User: The target is a DUF3892 domain-containing protein from Pseudorhodoferax.

Target sequence: MAEYRVTALRYVNQELIAVLMGQAAGSGGDWTQEPQEARVPEVVARIEAGDTVRALLRDGSQVDVGPALKVVTDEQGHKTLALDNAPSDCLELSDLERF

Starting minibinder sequence: GLKRLRVNAFLTVRFEGEPEPRRFVQRFDFTDYPPPSVAAFPRSPAFPRTERAARIGAELYADFHGLTVREVTVRLEARPQ

Predicted starting complex, target first:
Amino acid sequence: MAEYRVTALRYVNQELIAVLMGQAAGSGGDWTQEPQEARVPEVVARIEAGDTVRALLRDGSQVDVGPALKVVTDEQGHKTLALDNAPSDCLELSDLERF
Amino acid sequence: GLKRLRVNAFLTVRFEGEPEPRRFVQRFDFTDYPPPSVAAFPRSPAFPRTERAARIGAELYADFHGLTVREVTVRLEARPQ
Repeated sequence: MAEYRVTALRYVNQELIAVLMGQAAGSGGDWTQEPQEARVPEVVARIEAGDTVRALLRDGSQVDVGPALKVVTDEQGHKTLALDNAPSDCLELSDLERF
Repeated sequence: GLKRLRVNAFLTVRFEGEPEPRRFVQRFDFTDYPPPSVAAFPRSPAFPRTERAARIGAELYADFHGLTVREVTVRLEARPQ
């Protein structure tokens, strides 16, 4: 089981197309694989294979590991991504940094 | 987080087999220290880099939807964050 972290998102209009995703080296900020562009189907495949993908949240100079991503189905039946967090957290995947 | 410059990319994309172009919007957040100002952005290295990123976004969208890009026109608009 591997852990990945997403640092930024690419939307075209309202559709998530790609992310910047790196492989975490542990609980710290180190990478065994530096963030690189990954298309949404690749991220879906890693989650469905049992890997963990988390958002990385940036607040000034502070970087925190955020909630996990989960696979959801859009209105057209296509698999996409959302944050696996409580609605009261008031954080949506679309709120993250865009690249 | 702190975002010092936001750039919107407005794209007009013509796809093979479609009579009318489609319009898209992409957003880019610049958190580099220090980011260019709004006034400096058009002459900065960030301008051509952002234009290239927007064109890549159009190609990724096209691949995802099984479309073929014939032409892309990009307009960038920078705003303070």

Advisor: Every structure and effect on binding described here comes from computation rather than measurement.

User: What does F24R do to the binder?

Advisor: Predicted affinity decreases sharply. F24, on the binder's second strand, rests against the target's V12 and N13, and the mutant has no reliable placement on the target. A charged arginine is probably a poor replacement for a nonpolar ring beside valine.

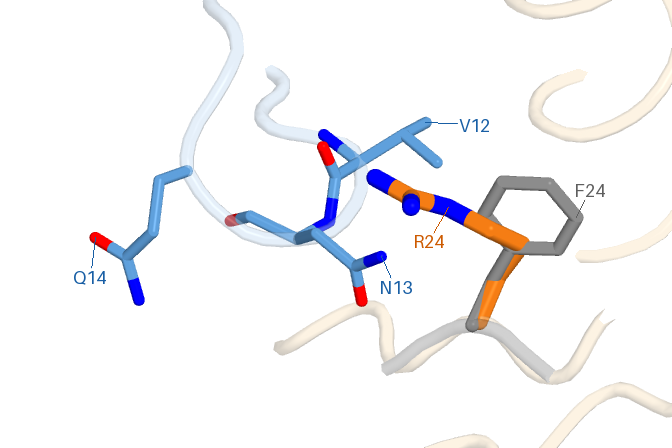
F24R is overlaid on the parent's pose near target V12, N13 and Q14, with the old side chain gray, the new one orange and target residues blue. These views use one predicted model apiece and draw its polar contacts as dashes; the description keeps to bonds found in a majority of the models.

User: What about R27Y, on the same strand?

Advisor: It is predicted to be harmless, with no real gain, so the parent sequence stays. Binder R27 lies against the target's R98 despite their shared positive charge. Tyrosine keeps the contact and removes the charge, which suggests that the repulsion costs little.

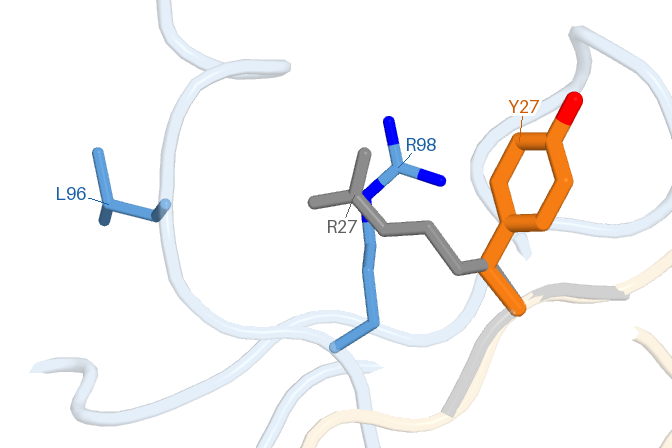
R27Y is shown with target L96 and R98.

User: How does D63W fare?

Advisor: The mutant ranks about the same and is not kept. D63, on the binder's second helix, forms a salt bridge with target R39, whereas tryptophan lies against target R39 and P41. The added packing may make up for the lost charge pair.

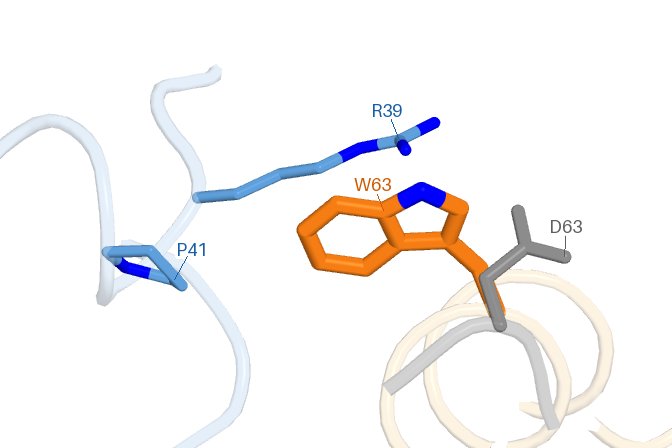
D63W is shown beside target R39 and P41.

User: And G57F, in that helix?

Advisor: This substitution is predicted to be very harmful. Binder G57 only grazes the target's R10 and V12, and with phenylalanine no dependable complex emerges. Glycine likely lets the helix approach the target where a large side chain has no room.

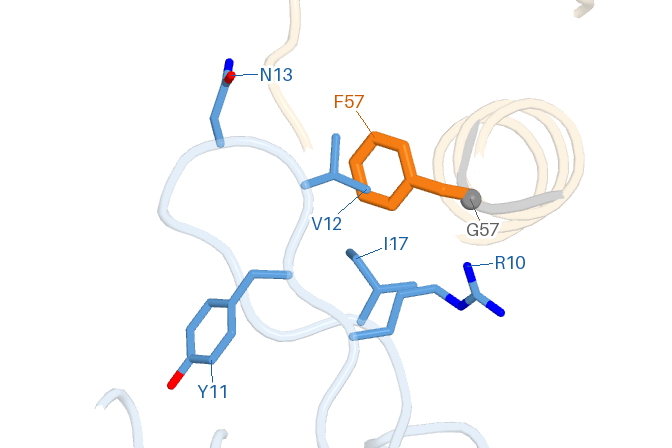
G57F is overlaid on the parent's pose among target R10, V12 and I17.

User: What happens with D29A?

Advisor: It ranks far worse. D29, on the binder's second strand, hydrogen bonds to the backbone of target R98 through both its own backbone and its side chain, and also packs against that residue. The mutant cannot be placed with confidence. Alanine could still bond through its backbone, so the aspartate side chain appears to be what matters.

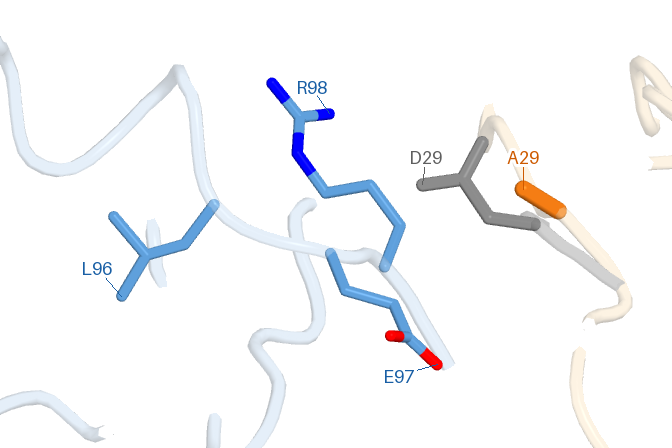
D29A is overlaid on the parent's pose beside target L96, E97 and R98.

User: What is the effect of L60N?

Advisor: Predicted affinity decreases. L60, on the binder's second helix, sits against target I17 and R39. Asparagine keeps those contacts and adds a hydrogen bond to target E37, but that apparently does not repay the loss of leucine's nonpolar surface or the cost of drawing an amide out of water.

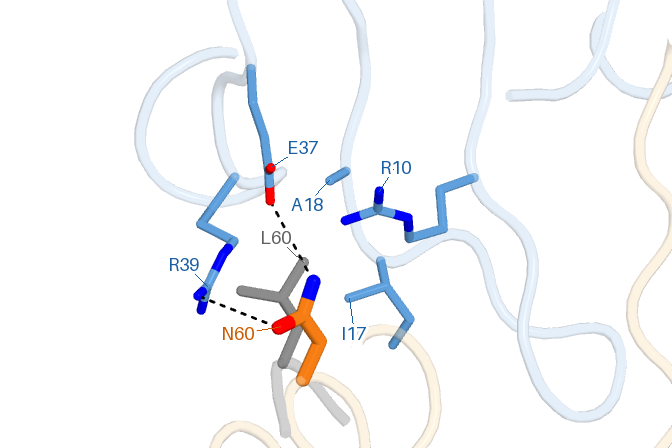
L60N is shown with target I17, E37 and R39.

User: And P80E?

Advisor: The ranking is essentially unchanged, and the starting design remains the parent sequence. Position 80 is on the binder's third strand, where neither proline nor glutamate makes a lasting contact with the target.

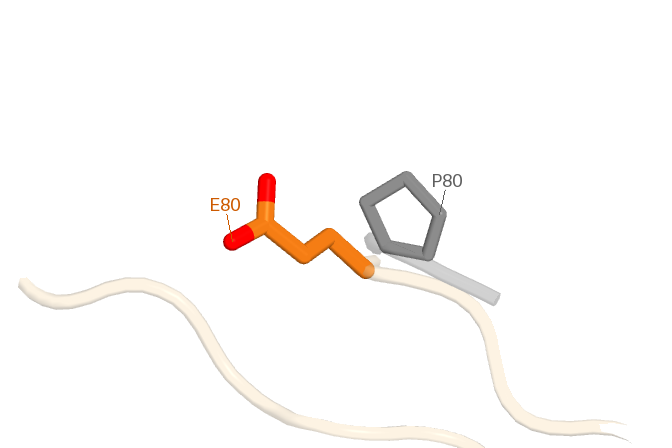
P80E is shown with no target residue near enough to draw.

User: What does A58M do?

Advisor: Predicted affinity increases, and this mutant becomes the parent sequence. A58, on the binder's second helix, has no consistent contact with the target, while methionine reaches target V12. Its long, flexible side chain probably extends the nonpolar packing around that valine.

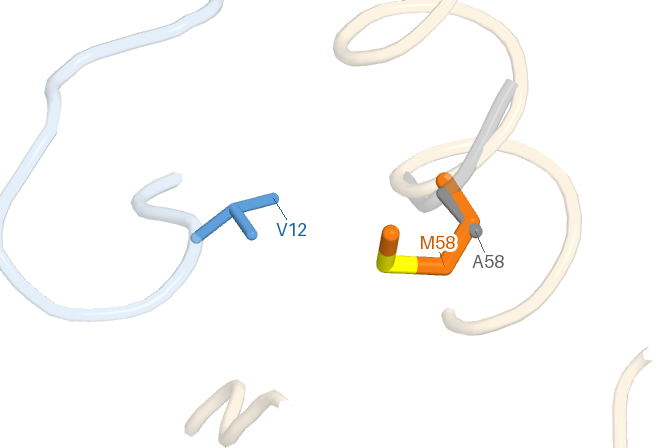
A58M is shown next to target V12.

User: How does F24Y compare with that parent sequence?

Advisor: It ranks far worse. Binder F24 contacts target V12 here, and tyrosine contacts both V12 and N13, while farther along the strand binder D29 stops packing against target R98. These contacts do not clearly explain so large a drop. Together with F24R, it suggests that this position tolerates a polar tip poorly.

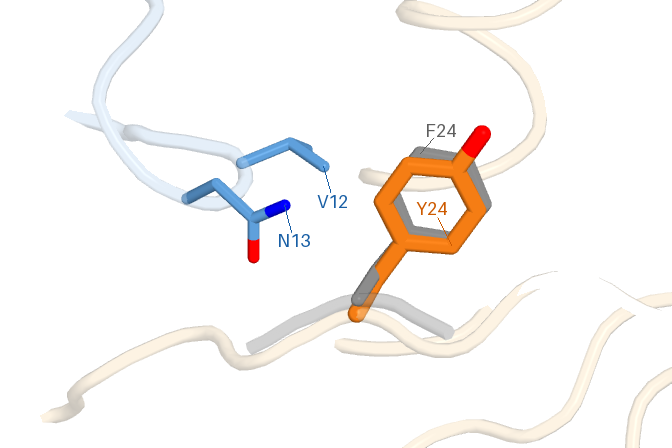
F24Y is shown with target V12 and N13.

User: What about Q26E together with D32N?

Advisor: The pair is predicted to be very harmful. In the parent sequence, Q26 on the second strand rests on target V12, and the binder's loop residue D32 forms a salt bridge with target R58 while lying near the like-charged target E97. The mutant has no trustworthy bound arrangement. Either a charge beside valine or the loss of the salt bridge could be responsible.

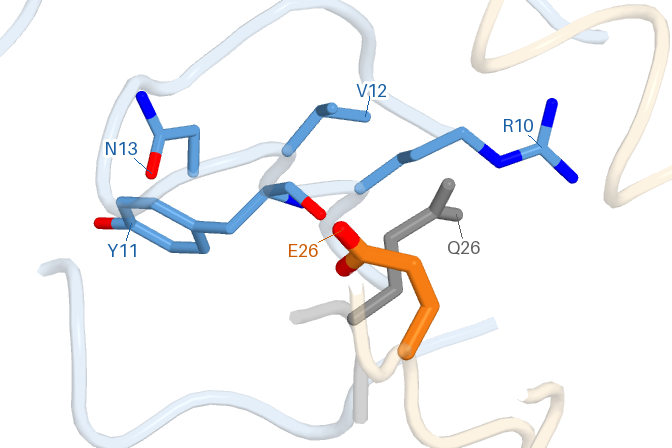
Q26E is shown near target R10, Y11, V12 and N13.

User: What comes of I56D?

Advisor: It ranks better and joins A58M in the parent sequence. I56, on the binder's second helix, only brushes target R10 and E37, and aspartate brushes R10 alone. The backbone of binder A53 also regains a hydrogen bond to target R10 that the starting design has. A negative charge may suit the surroundings of this arginine, although no salt bridge is modelled.

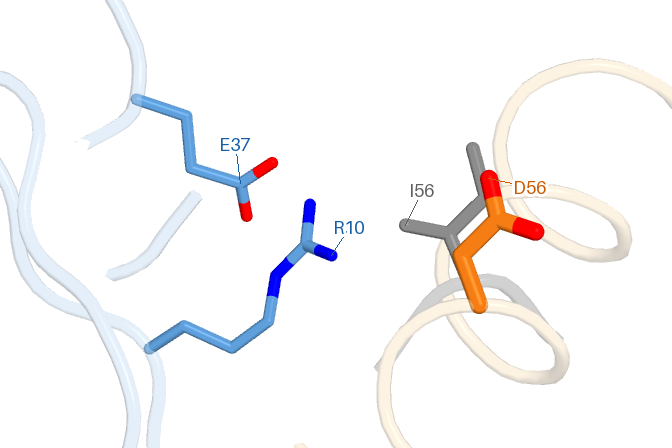
I56D is shown with target R10 and E37.

User: And T31N?

Advisor: Predicted affinity decreases greatly. T31, in the binder loop after the second strand, packs against target E97 and hydrogen bonds to it. With asparagine, the binder's placement becomes uncertain. Both residues are polar, so threonine's branched shape or the position of its hydroxyl may be important.

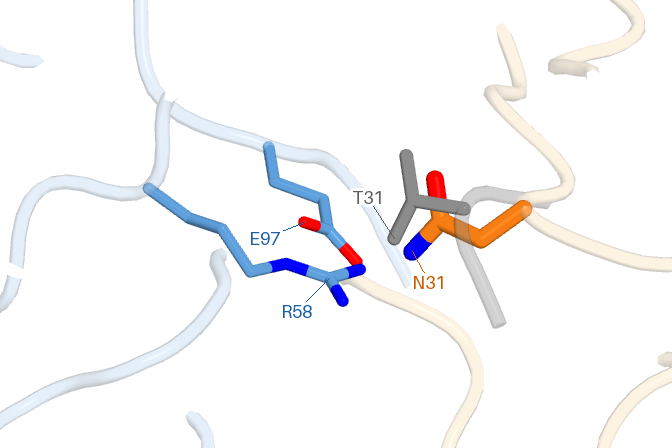
T31N is overlaid on the parent's pose near target R58 and E97.

User: How do G57E and F64Y do together?

Advisor: This mutant ranks far worse. In the parent sequence, G57 lightly touches target R10, V12 and I17, and F64, on the same helix, leans on target H78. No convincing complex is predicted after the substitutions. Crowding at binder position 57 would fit the G57F result, but the effect of F64Y cannot be separated out.

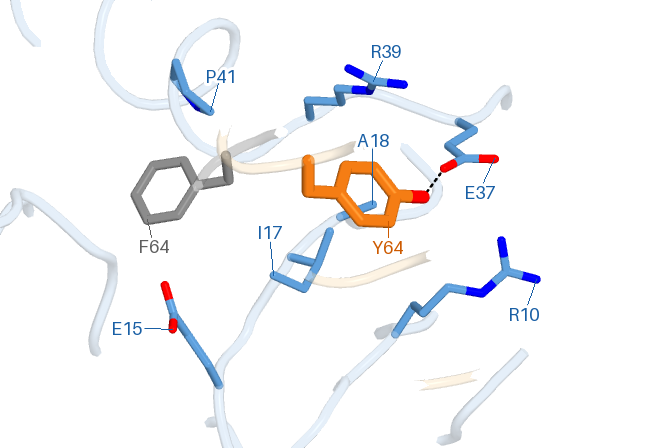
F64Y is shown with target residues including E15, I17, R39 and P41.

User: What does D29N do?

Advisor: It is predicted to be strongly harmful. Binder D29's hydrogen bonds to target R98 disappear, and asparagine merely skims target L96, E97 and R98. Binder R27 and H65 lose their packing on target R98 and E15, respectively, though binder L60 gains contact with target E37. Since alanine and the similarly sized asparagine both fare badly, the carboxylate itself probably anchors this end of the strand.

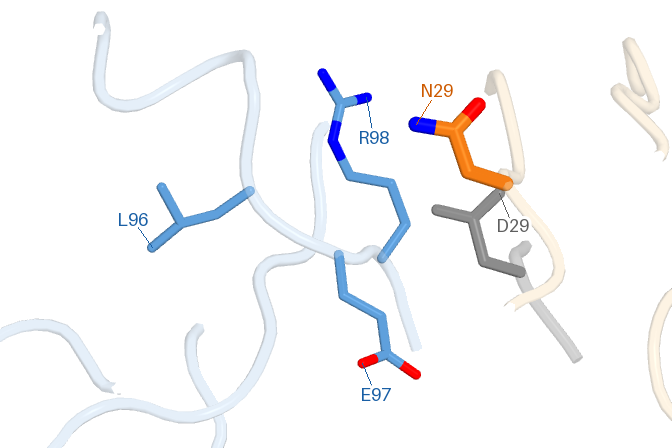
D29N is shown beside target L96, E97 and R98.

User: What about V25R?

Advisor: Predicted affinity holds about steady, so the parent sequence is unchanged. Position 25, on the binder's second strand, hydrogen bonds to target N13 through its backbone, which arginine does just as valine does.

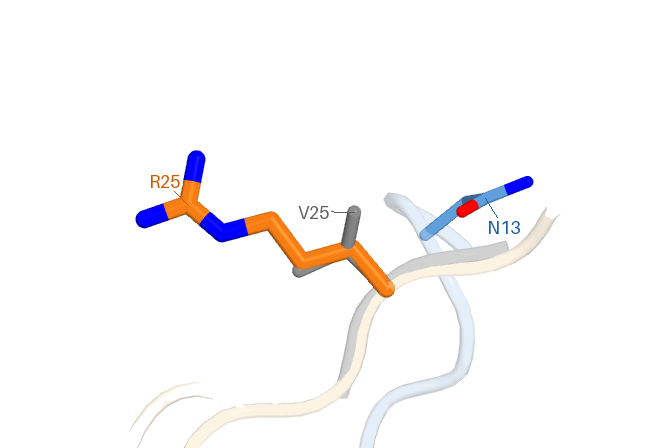
V25R is shown next to target N13.

User: And Q26R with D32N?

Advisor: Predicted affinity decreases steeply. The parent sequence has Q26 against target V12 and D32 paired with target R58, whereas the mutant finds no reliable fit. D32N is shared with the earlier Q26E mutant, which makes the lost salt bridge a suspect. However, both mutants also put a charge at binder position 26, so the cause remains open.

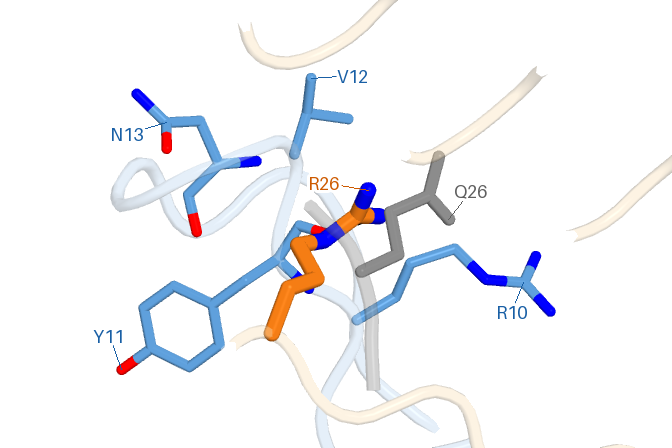
Q26R is shown near target R10, Y11, V12 and N13.

User: What happens when V25R is combined with F64I?

Advisor: The combination is predicted to be helpful, and both substitutions enter the parent sequence. Binder R25 keeps the backbone hydrogen bonds to target N13, while position 64 switches from target H78 to I17. The bond from binder A53 to target R10 is lost. Because V25R alone changes little in the same background, the gain likely comes from F64I, alone or in concert with it. Isoleucine may fit the aliphatic surface of target I17 better than a flat ring does.

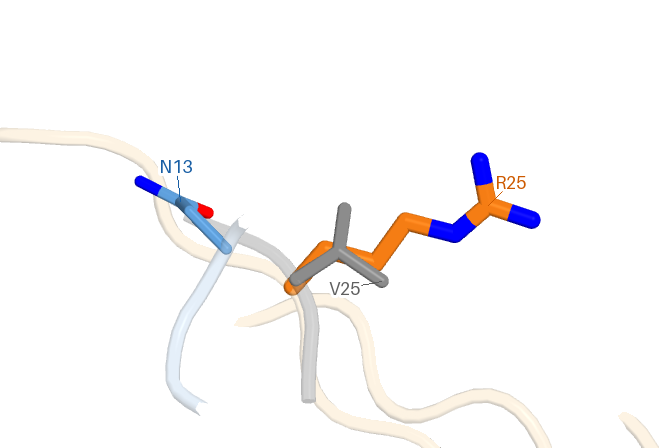
V25R from this double mutant is shown with target N13.

User: How about M58L with L60F?

Advisor: The mutant ranks far worse. Leucine at binder position 58 loses methionine's contact with target V12, while phenylalanine at 60 still meets target I17 and R39. Binder F28 and Y61 gain contacts with target R10 and E15, respectively. Shorter reach at 58 or excess bulk at 60 could explain the drop, but neither is tested alone.

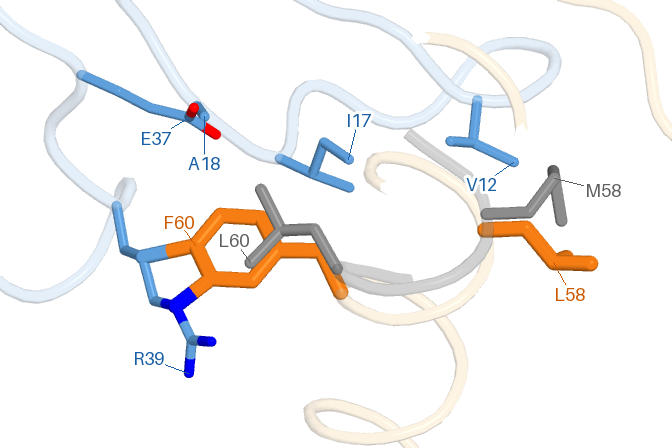
M58L and L60F are shown with target V12, I17 and R39.

User: And R25E with R27D?

Advisor: Together they are predicted to be harmless but no better, and they are not kept. Binder E25 preserves the backbone bonds to target N13. Binder D27 turns a like-charge pairing with target R98 into a salt bridge, but binder R6 now lies near that same arginine, which may offset the benefit.

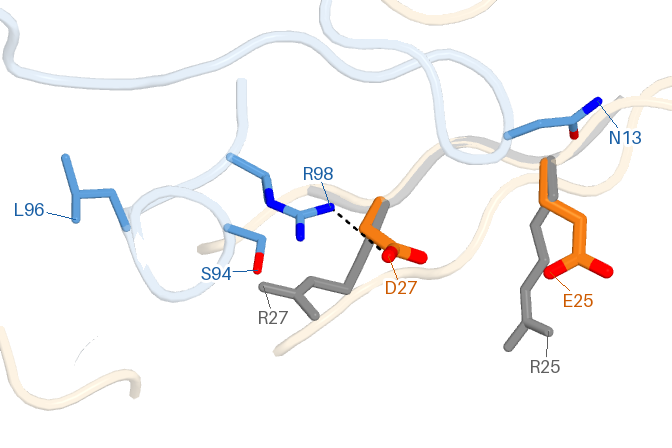
R25E and R27D are shown with target N13, S94, L96 and R98.

User: Which design is best overall?

Advisor: The one carrying V25R, I56D, A58M and F64I, which ranks far better than the start and has a confidently predicted interface.

Final sequence: GLKRLRVNAFLTVRFEGEPEPRRFRQRFDFTDYPPPSVAAFPRSPAFPRTERAARDGMELYADIHGLTVREVTVRLEARPQ

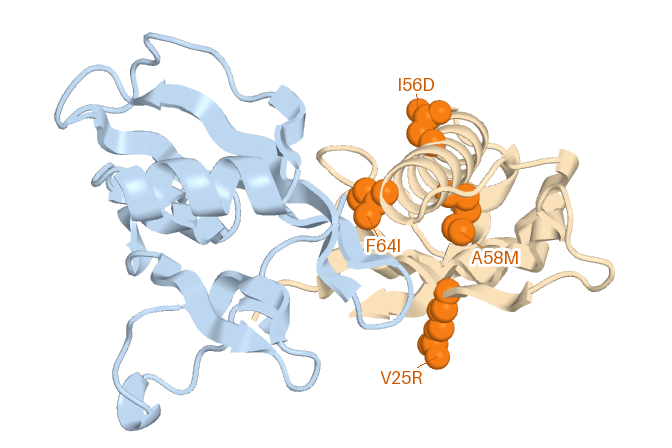
The whole final complex is shown with the target pale blue, the binder pale orange and the side chains that differ from the start as orange spheres.

User: What does this target want from a binder?

Advisor: The predictions favor a strand and a helix that together cover the target's nonpolar V12 and I17. Binder F24, Q26, M58 and Y61 gather around target V12, while binder L60, Y61 and I64 cover target I17. The preferred side chains are a nonpolar ring at 24, a long hydrophobic one at 58 and aliphatic ones at 60 and probably 64. Glycine at 57 appears to leave room for the helix, and aspartate is favored over isoleucine at 56, near target R10.

Polar contacts flank this patch. The clearest preference is for binder D29, which grips the backbone of target R98, along with threonine at 31. Binder position 25 bonds to target N13 through its backbone and accepts varied side chains, and positions 27 and 63 are also tolerant. Binder F28 against target F99 and binder H65 bonded to target E15 belong to the modelled interface, but neither is varied.

The predictions argue against polar groups at binder positions 24 and 60, bulk at 57, and replacing D29 or T31, even with something similar. Binder Q26 and D32 are best kept, since changing them together is predicted to be very harmful. An added hydrogen bond or salt bridge does not by itself raise predicted affinity here, so it is a poor reason to give up nonpolar packing.